# Fitting a minibinder to a DUF1540 protein

A phenylalanine on one of the target's helices lies where two binder helices and their connecting loop meet. Around it, the site extends across further aromatic rings and acidic side chains. The target is a DUF1540 domain-containing protein from Terrisporobacter, possibly just one domain of it, and the binder has 90 residues.

Target sequence: MDTSLRCDATRCIHNNSNYCYAGRISIDGSLADDIDDTYCSTFKEKDYQQFTSSIYGENKLDPTTIQNIKCDAIKCSHNVNKYCTASKIKINSGNASCDMFVEK

Starting binder: SMAGMSREELIREAERVLREAERLARELARSKKKIKGRGFKALTLDIIIKLLRIIIDVLRRGMKVDLKEVARILENQEEILDEIEEAINQ

Every structure and every effect on binding described here comes from computation, not experiment. Each round alters the parent sequence, meaning the best design up to that point, and is compared with it.

## Round 1: L43A and V58M

On the binder's second helix, L43 rests against target Y39 and S41, and V58 against target F51. What happens when the first shrinks and the second lengthens?

Prediction: The pair is expected to enhance affinity and becomes the parent sequence. A43 still touches target Y39, and M58 stays on target F51. Methionine may fit that ring better, but neither substitution is tested alone, and contacts lost elsewhere leave the gain unexplained.

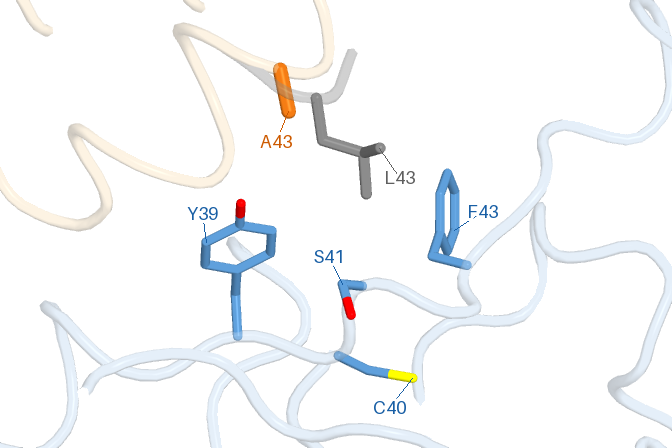
L43A beside target Y39, S41 and F43, with the old side chain gray, the new one orange and target residues blue. In every panel, a dashed line is a polar contact in that particular model; the text counts only contacts that most of the models share.

## Round 2: K34M and I55R

Binder K34, in a loop, forms salt bridges with target D34 and D37, while binder I55 lies on target F51. What follows from removing one positive charge and adding another?

Prediction: Binding is predicted to weaken greatly, and the pair is discarded. No reliable bound arrangement emerges. Methionine cannot form salt bridges, and arginine may suit a hydrophobic contact poorly, so either could contribute.

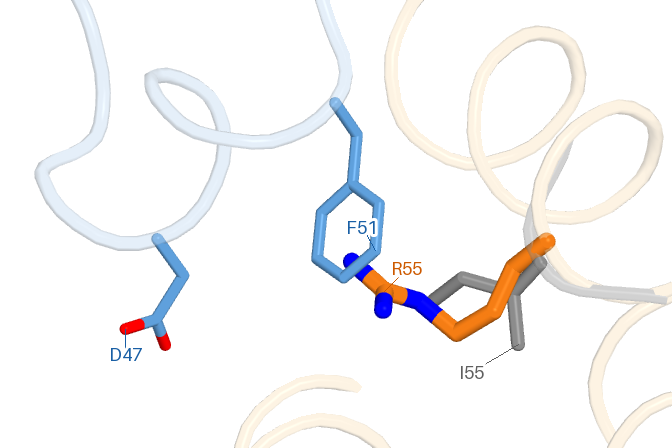
I55R near target D47 and F51, with the variant laid onto the earlier design's pose.

## Round 3: F40W and R72H

Binder F40 nestles among target Y39, F43, N95 and A96. On the third helix, binder R72 pairs with target D47. How do tryptophan and histidine fare there?

Prediction: Together they are expected to reduce affinity sharply, so the parent sequence stays. The binder's placement becomes uncertain. Tryptophan may be too bulky, and histidine is shorter than arginine and mostly uncharged.

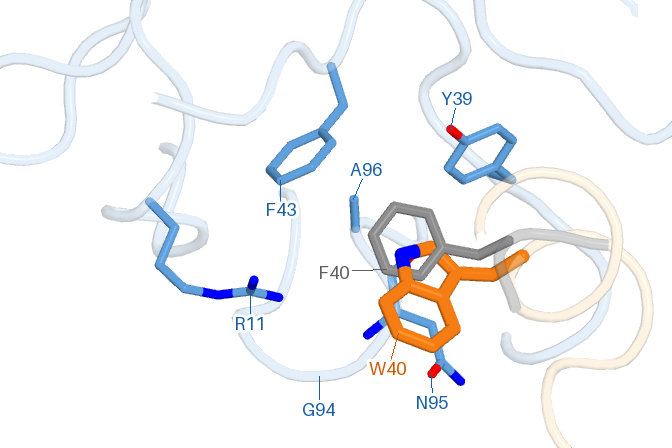
F40W among target Y39, F43, N95 and A96.

## Round 4: A43M and T44I

Binder A43 touches target Y39, and its neighbor T44 has no consistent partner. What do larger hydrophobic side chains do here?

Prediction: These substitutions are predicted to strengthen binding, and both are carried forward. M43 spans target Y39, S41 and F43, while I44 also meets target F43. Covering more of this aromatic surface probably helps, though the credit cannot be divided.

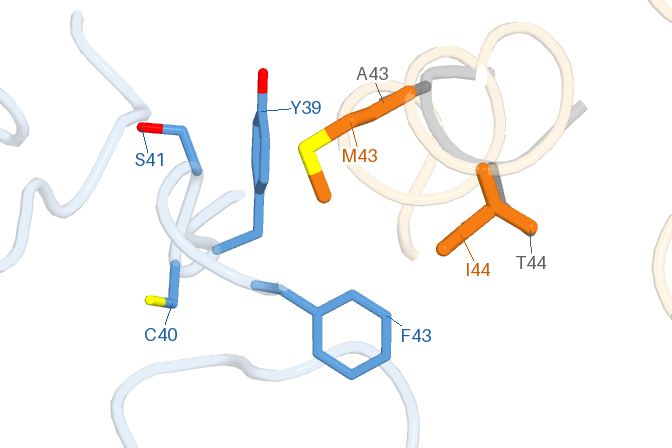
A43M and T44I beside target Y39, S41 and F43.

## Round 5: F40H

Binder F40 still sits among target Y39, F43, N95 and A96. Can a smaller, polar ring stand in for it?

Prediction: Histidine is expected to reduce affinity greatly and is not kept. The complex has no trustworthy pose. This lone substitution suggests that the pocket needs phenylalanine's size and hydrophobicity as well as a flat ring.

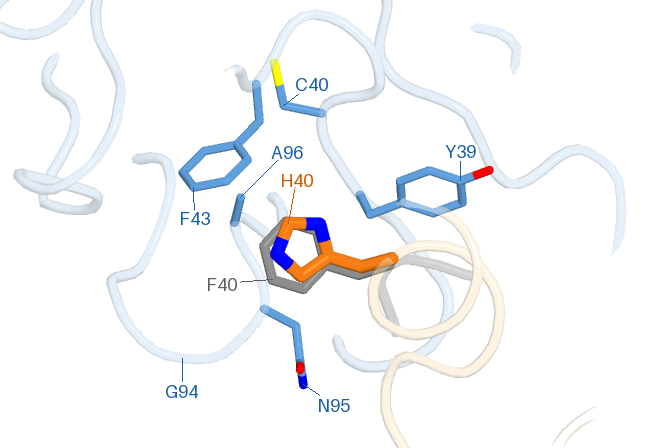
F40H near target Y39, F43, N95 and A96.

## Round 6: K34L

Binder K34 bridges to target D34 and D37. What is the effect of leucine in this loop?

Prediction: K34L is predicted to weaken binding severely, and lysine remains. L34 makes no lasting contact with the target. The salt bridges probably anchor this end of the interface, which would also fit the result with K34M in round 2.

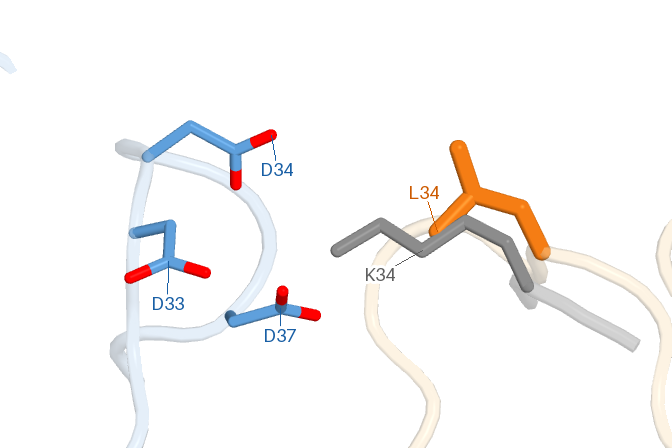
K34L near target D33, D34 and D37.

## Round 7: I47Q

Binder I47, on the second helix, leans on target Y48. What does a polar amide do in its place?

Prediction: Glutamine is expected to enhance affinity and joins the parent sequence. Q47 hydrogen-bonds to the backbone of target F43 and E45 and lies against target K44 and Y48. Binder K50 also gains contact with that tyrosine. The amide seems to satisfy backbone groups that isoleucine cannot, without giving up the packing.

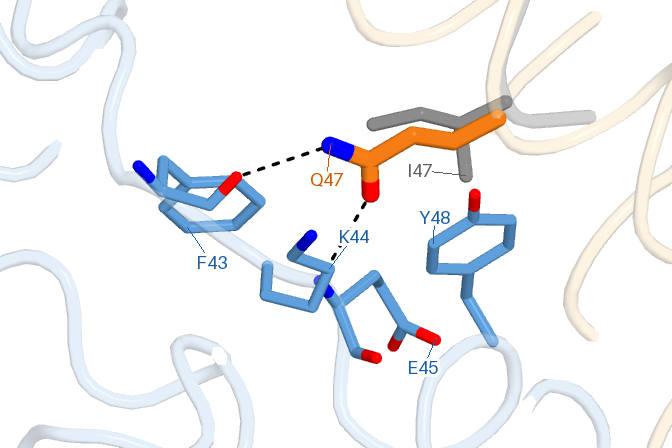
I47Q beside target F43, K44, E45 and Y48.

## Round 8: L51K

Binder L51 fits against target D47, Y48 and F51. With both an acid and aromatic rings nearby, how does lysine fare?

Prediction: Binding is predicted to weaken, so leucine stays. K51 touches target D47 and Y48 but loses target F51 and forms no salt bridge. Binder K50 also leaves target Y48. Hydrophobic contact with the rings appears more useful here than a charge.

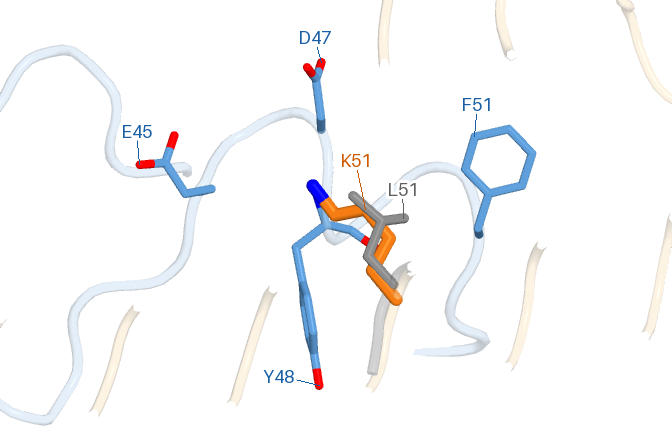
L51K among target E45, D47, Y48 and F51.

## Round 9: G37P and F40R

Binder G37 makes a backbone-to-backbone hydrogen bond with target D36, and binder F40 fills the pocket by target F43. What follows from proline and arginine?

Prediction: A large reduction in affinity is expected, and neither is retained. P37 touches target D37, Y39 and N95 but, lacking an amide hydrogen, cannot donate a backbone hydrogen bond. R40 bonds to the backbone of target N95 yet loses target F43 and A96. Binder K34's salt bridges also vanish, so several losses may combine.

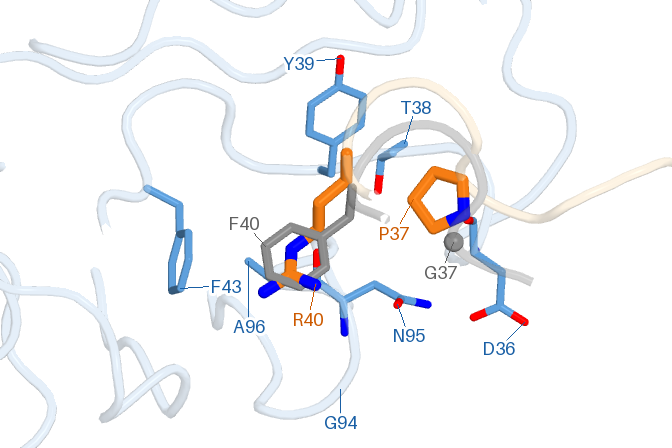
F40R and G37P near target D36, Y39, F43 and N95.

## Round 10: F40V and R72N

Binder F40 contacts target Y39, F43, N95 and A96. Binder R72 pairs with target D47 but also lies near the like-charged target R11. What happens when both are shortened?

Prediction: The combination is predicted to weaken binding greatly and is set aside. V40 reaches only target Y39 and N95, and N72 has no stable partner. An underfilled pocket and a missing salt bridge probably outweigh any relief from repulsion.

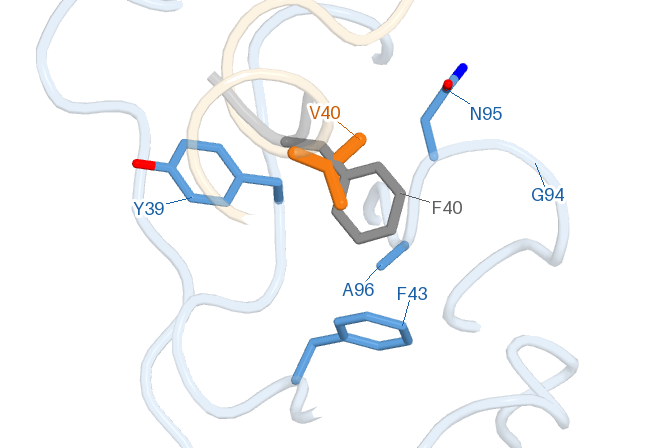
F40V near target Y39, F43, N95 and A96.

## Round 11: R61S

Binder R61, on the second helix, has no persistent contact with the target. Does serine make a difference?

Prediction: Affinity is expected to stay about the same, and the parent sequence is unchanged. S61 is likewise out of contact, so this position probably contributes little to the interface.

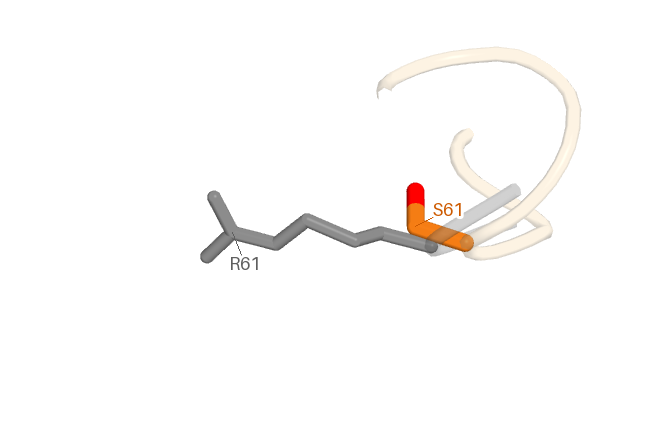
R61S, with no target residue close enough to be drawn.

## Round 12: M43F and Q77D

Binder M43 covers target Y39, S41 and F43, while binder Q77 only grazes target E45 and D47. How do a ring and an acid fare?

Prediction: The pair is expected to reduce affinity and is dropped. The phenylalanine keeps methionine's partners, and D77 hydrogen-bonds to target Y48. However, binder Q47 loses its bond to the target E45 backbone, and binder Q47 and K50 both leave target Y48. The rigid ring may shift the helix, or the aspartate may suit its acidic surroundings poorly.

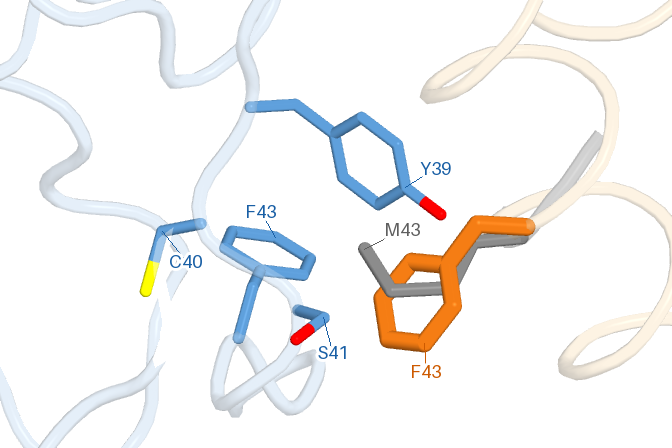
M43F beside target Y39, S41 and F43.

## Round 13: Q47L

Binder Q47 bonds to the backbone of target F43 and E45 and touches target K44 and Y48. What does leucine, of similar size, do here?

Prediction: Leucine is predicted to weaken binding greatly, so glutamine is retained. L47 keeps only the contact with target Y48. Both isoleucine and leucine trail glutamine, which supports the idea that its hydrogen bonds matter.

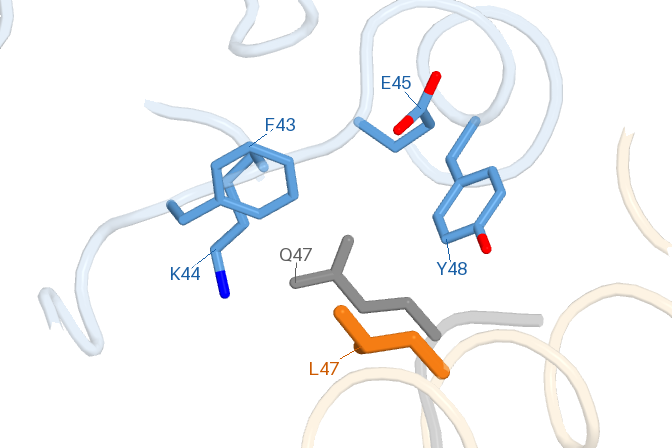
Q47L beside target F43, K44, E45 and Y48.

## Round 14: L51R

Binder L51 rests on target D47, Y48 and F51. How does arginine, with its longer reach, compare?

Prediction: L51R is expected to reduce affinity and is not adopted. R51 forms a salt bridge with target E45 and a hydrogen bond to the target D47 backbone. Yet both it and binder I54 lose target F51. As with lysine, leaving that ring seems costly, even with new polar bonds.

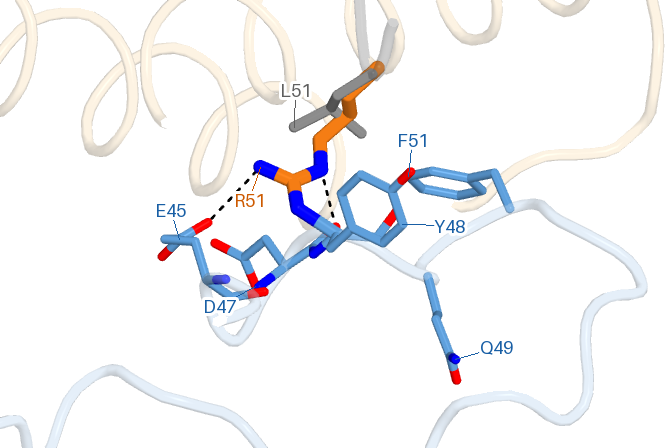
L51R among target E45, D47, Y48 and F51.

## Round 15: E69Y and R72K

Binder E69 sits close to the like-charged target D47, with which binder R72 forms a salt bridge. What follows from removing the acid and exchanging the base?

Prediction: Weaker binding is predicted, and the parent sequence stands. Y69 settles against target F51, but K72 makes no consistent contact. Lysine may lack the reach to hold the salt bridge, although the tyrosine's separate effect is unknown.

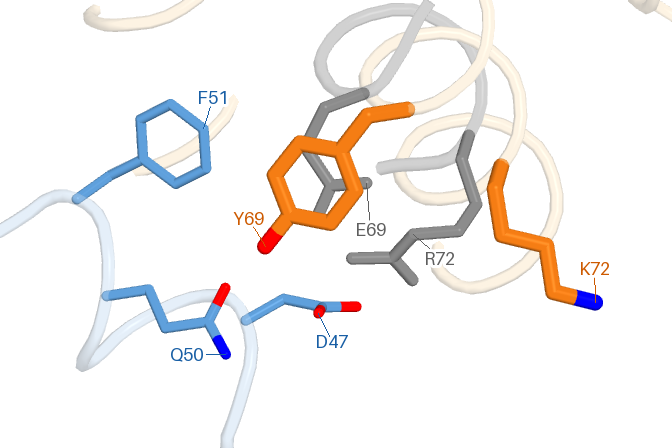
E69Y and R72K near target D47, Q50 and F51.

## Round 16: I44L

Binder I44 lies against target F43. Does moving the side chain's branch point matter?

Prediction: Leucine is predicted to strengthen binding and enters the parent sequence. L44 touches target E45 as well as F43. On the third helix, binder N76 and Q77 gain hydrogen bonds to target E45, and binder I80 meets target R11. Leucine's shape may let both helices settle more closely against the target.

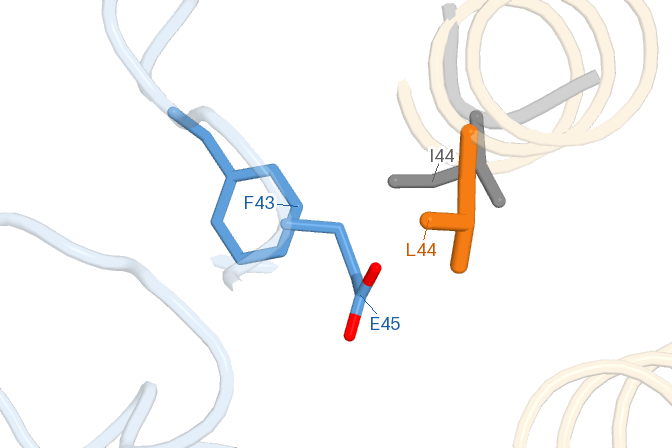
I44L beside target F43 and E45.

## Round 17: F40N and L51P

Binder F40 occupies the pocket of target Y39, F43, N95 and A96, and binder L51 contacts target D47, Y48 and F51. How do asparagine and proline fare on this helix?

Prediction: They are expected to reduce affinity sharply, and both are discarded. N40 bonds to the target N95 backbone but loses target F43 and A96. P51 touches target Y48 and T52, losing target D47 and F51. Both hydrophobic patches suffer, and proline may also distort the helix.

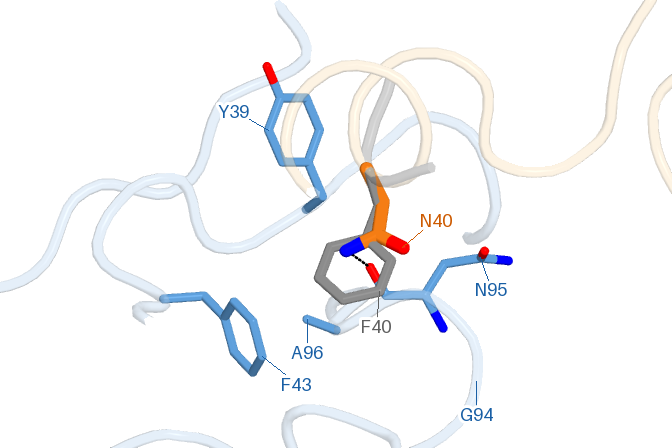
F40N near target Y39, F43, N95 and A96.

## Round 18: K36N

Binder K36, in the loop, lies against target D36. What does a neutral amide change?

Prediction: Binding is predicted to be essentially unchanged, and lysine stays. N36 keeps the contact and adds a hydrogen bond to target D36. Since K36 forms no salt bridge in the parent sequence, its charge may be dispensable.

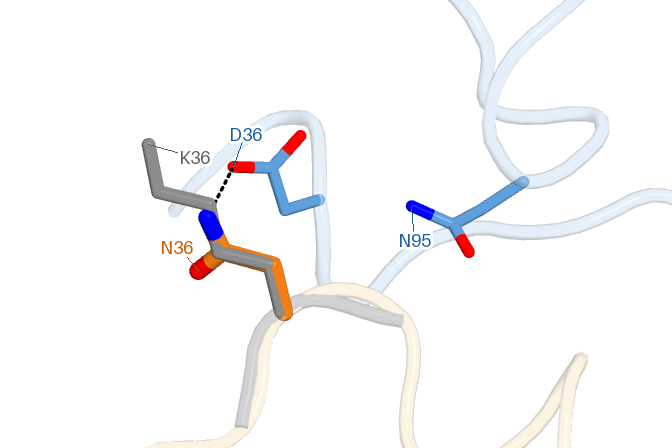
K36N near target D36 and N95.

## Round 19: R72F

Binder R72 forms a salt bridge with target D47. What is the effect of an aromatic ring instead?

Prediction: Phenylalanine is expected to reduce affinity and is not kept. F72 finds no steady partner, and binder N76 and Q77 lose their hydrogen bonds to target E45. Arginine probably helps hold the third helix in place, consistent with the other replacements tried here.

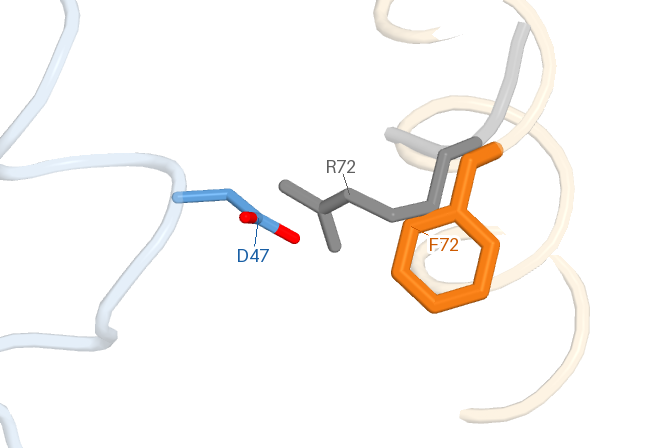
R72F near target D47.

## The resulting design

The best design is the one from round 16, carrying L43M, T44L, I47Q and V58M relative to the start. It is predicted to bind far more strongly than the starting binder, and its interface is modelled with confidence.

Final binder: SMAGMSREELIREAERVLREAERLARELARSKKKIKGRGFKAMLLDQIIKLLRIIIDMLRRGMKVDLKEVARILENQEEILDEIEEAINQ

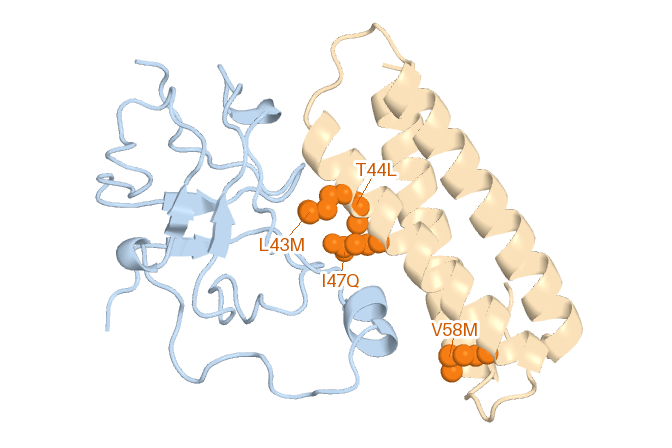
The final complex, with the target pale blue, the binder pale orange and side chains that differ from the start as orange spheres.

## What this target wants from a binder

The predictions favor hydrophobic side chains on two aromatic patches. At the first, binder F40 fits among target Y39, F43, N95 and A96, supported by binder M43 and L44. Every variant that replaces F40 is predicted to bind far more weakly, though only histidine is tested alone. At the second, binder L51 lies against target Y48 and F51, with binder I55, M58 and I73 also on the target F51 ring.

Between the patches, the predictions favor glutamine at binder position 47, where it bonds to the target's backbone. They also favor binder K34 opposite target D34 and D37, and binder R72 opposite target D47. Binder positions 36 and 61 appear more tolerant.

The changes to avoid, by these predictions, are replacing F40, putting a positive charge at binder position 51, and placing hydrophobic side chains at binder positions 34, 47 or 72. Proline in the binder's contact loop or second helix is also suspect, though it appears only in paired substitutions.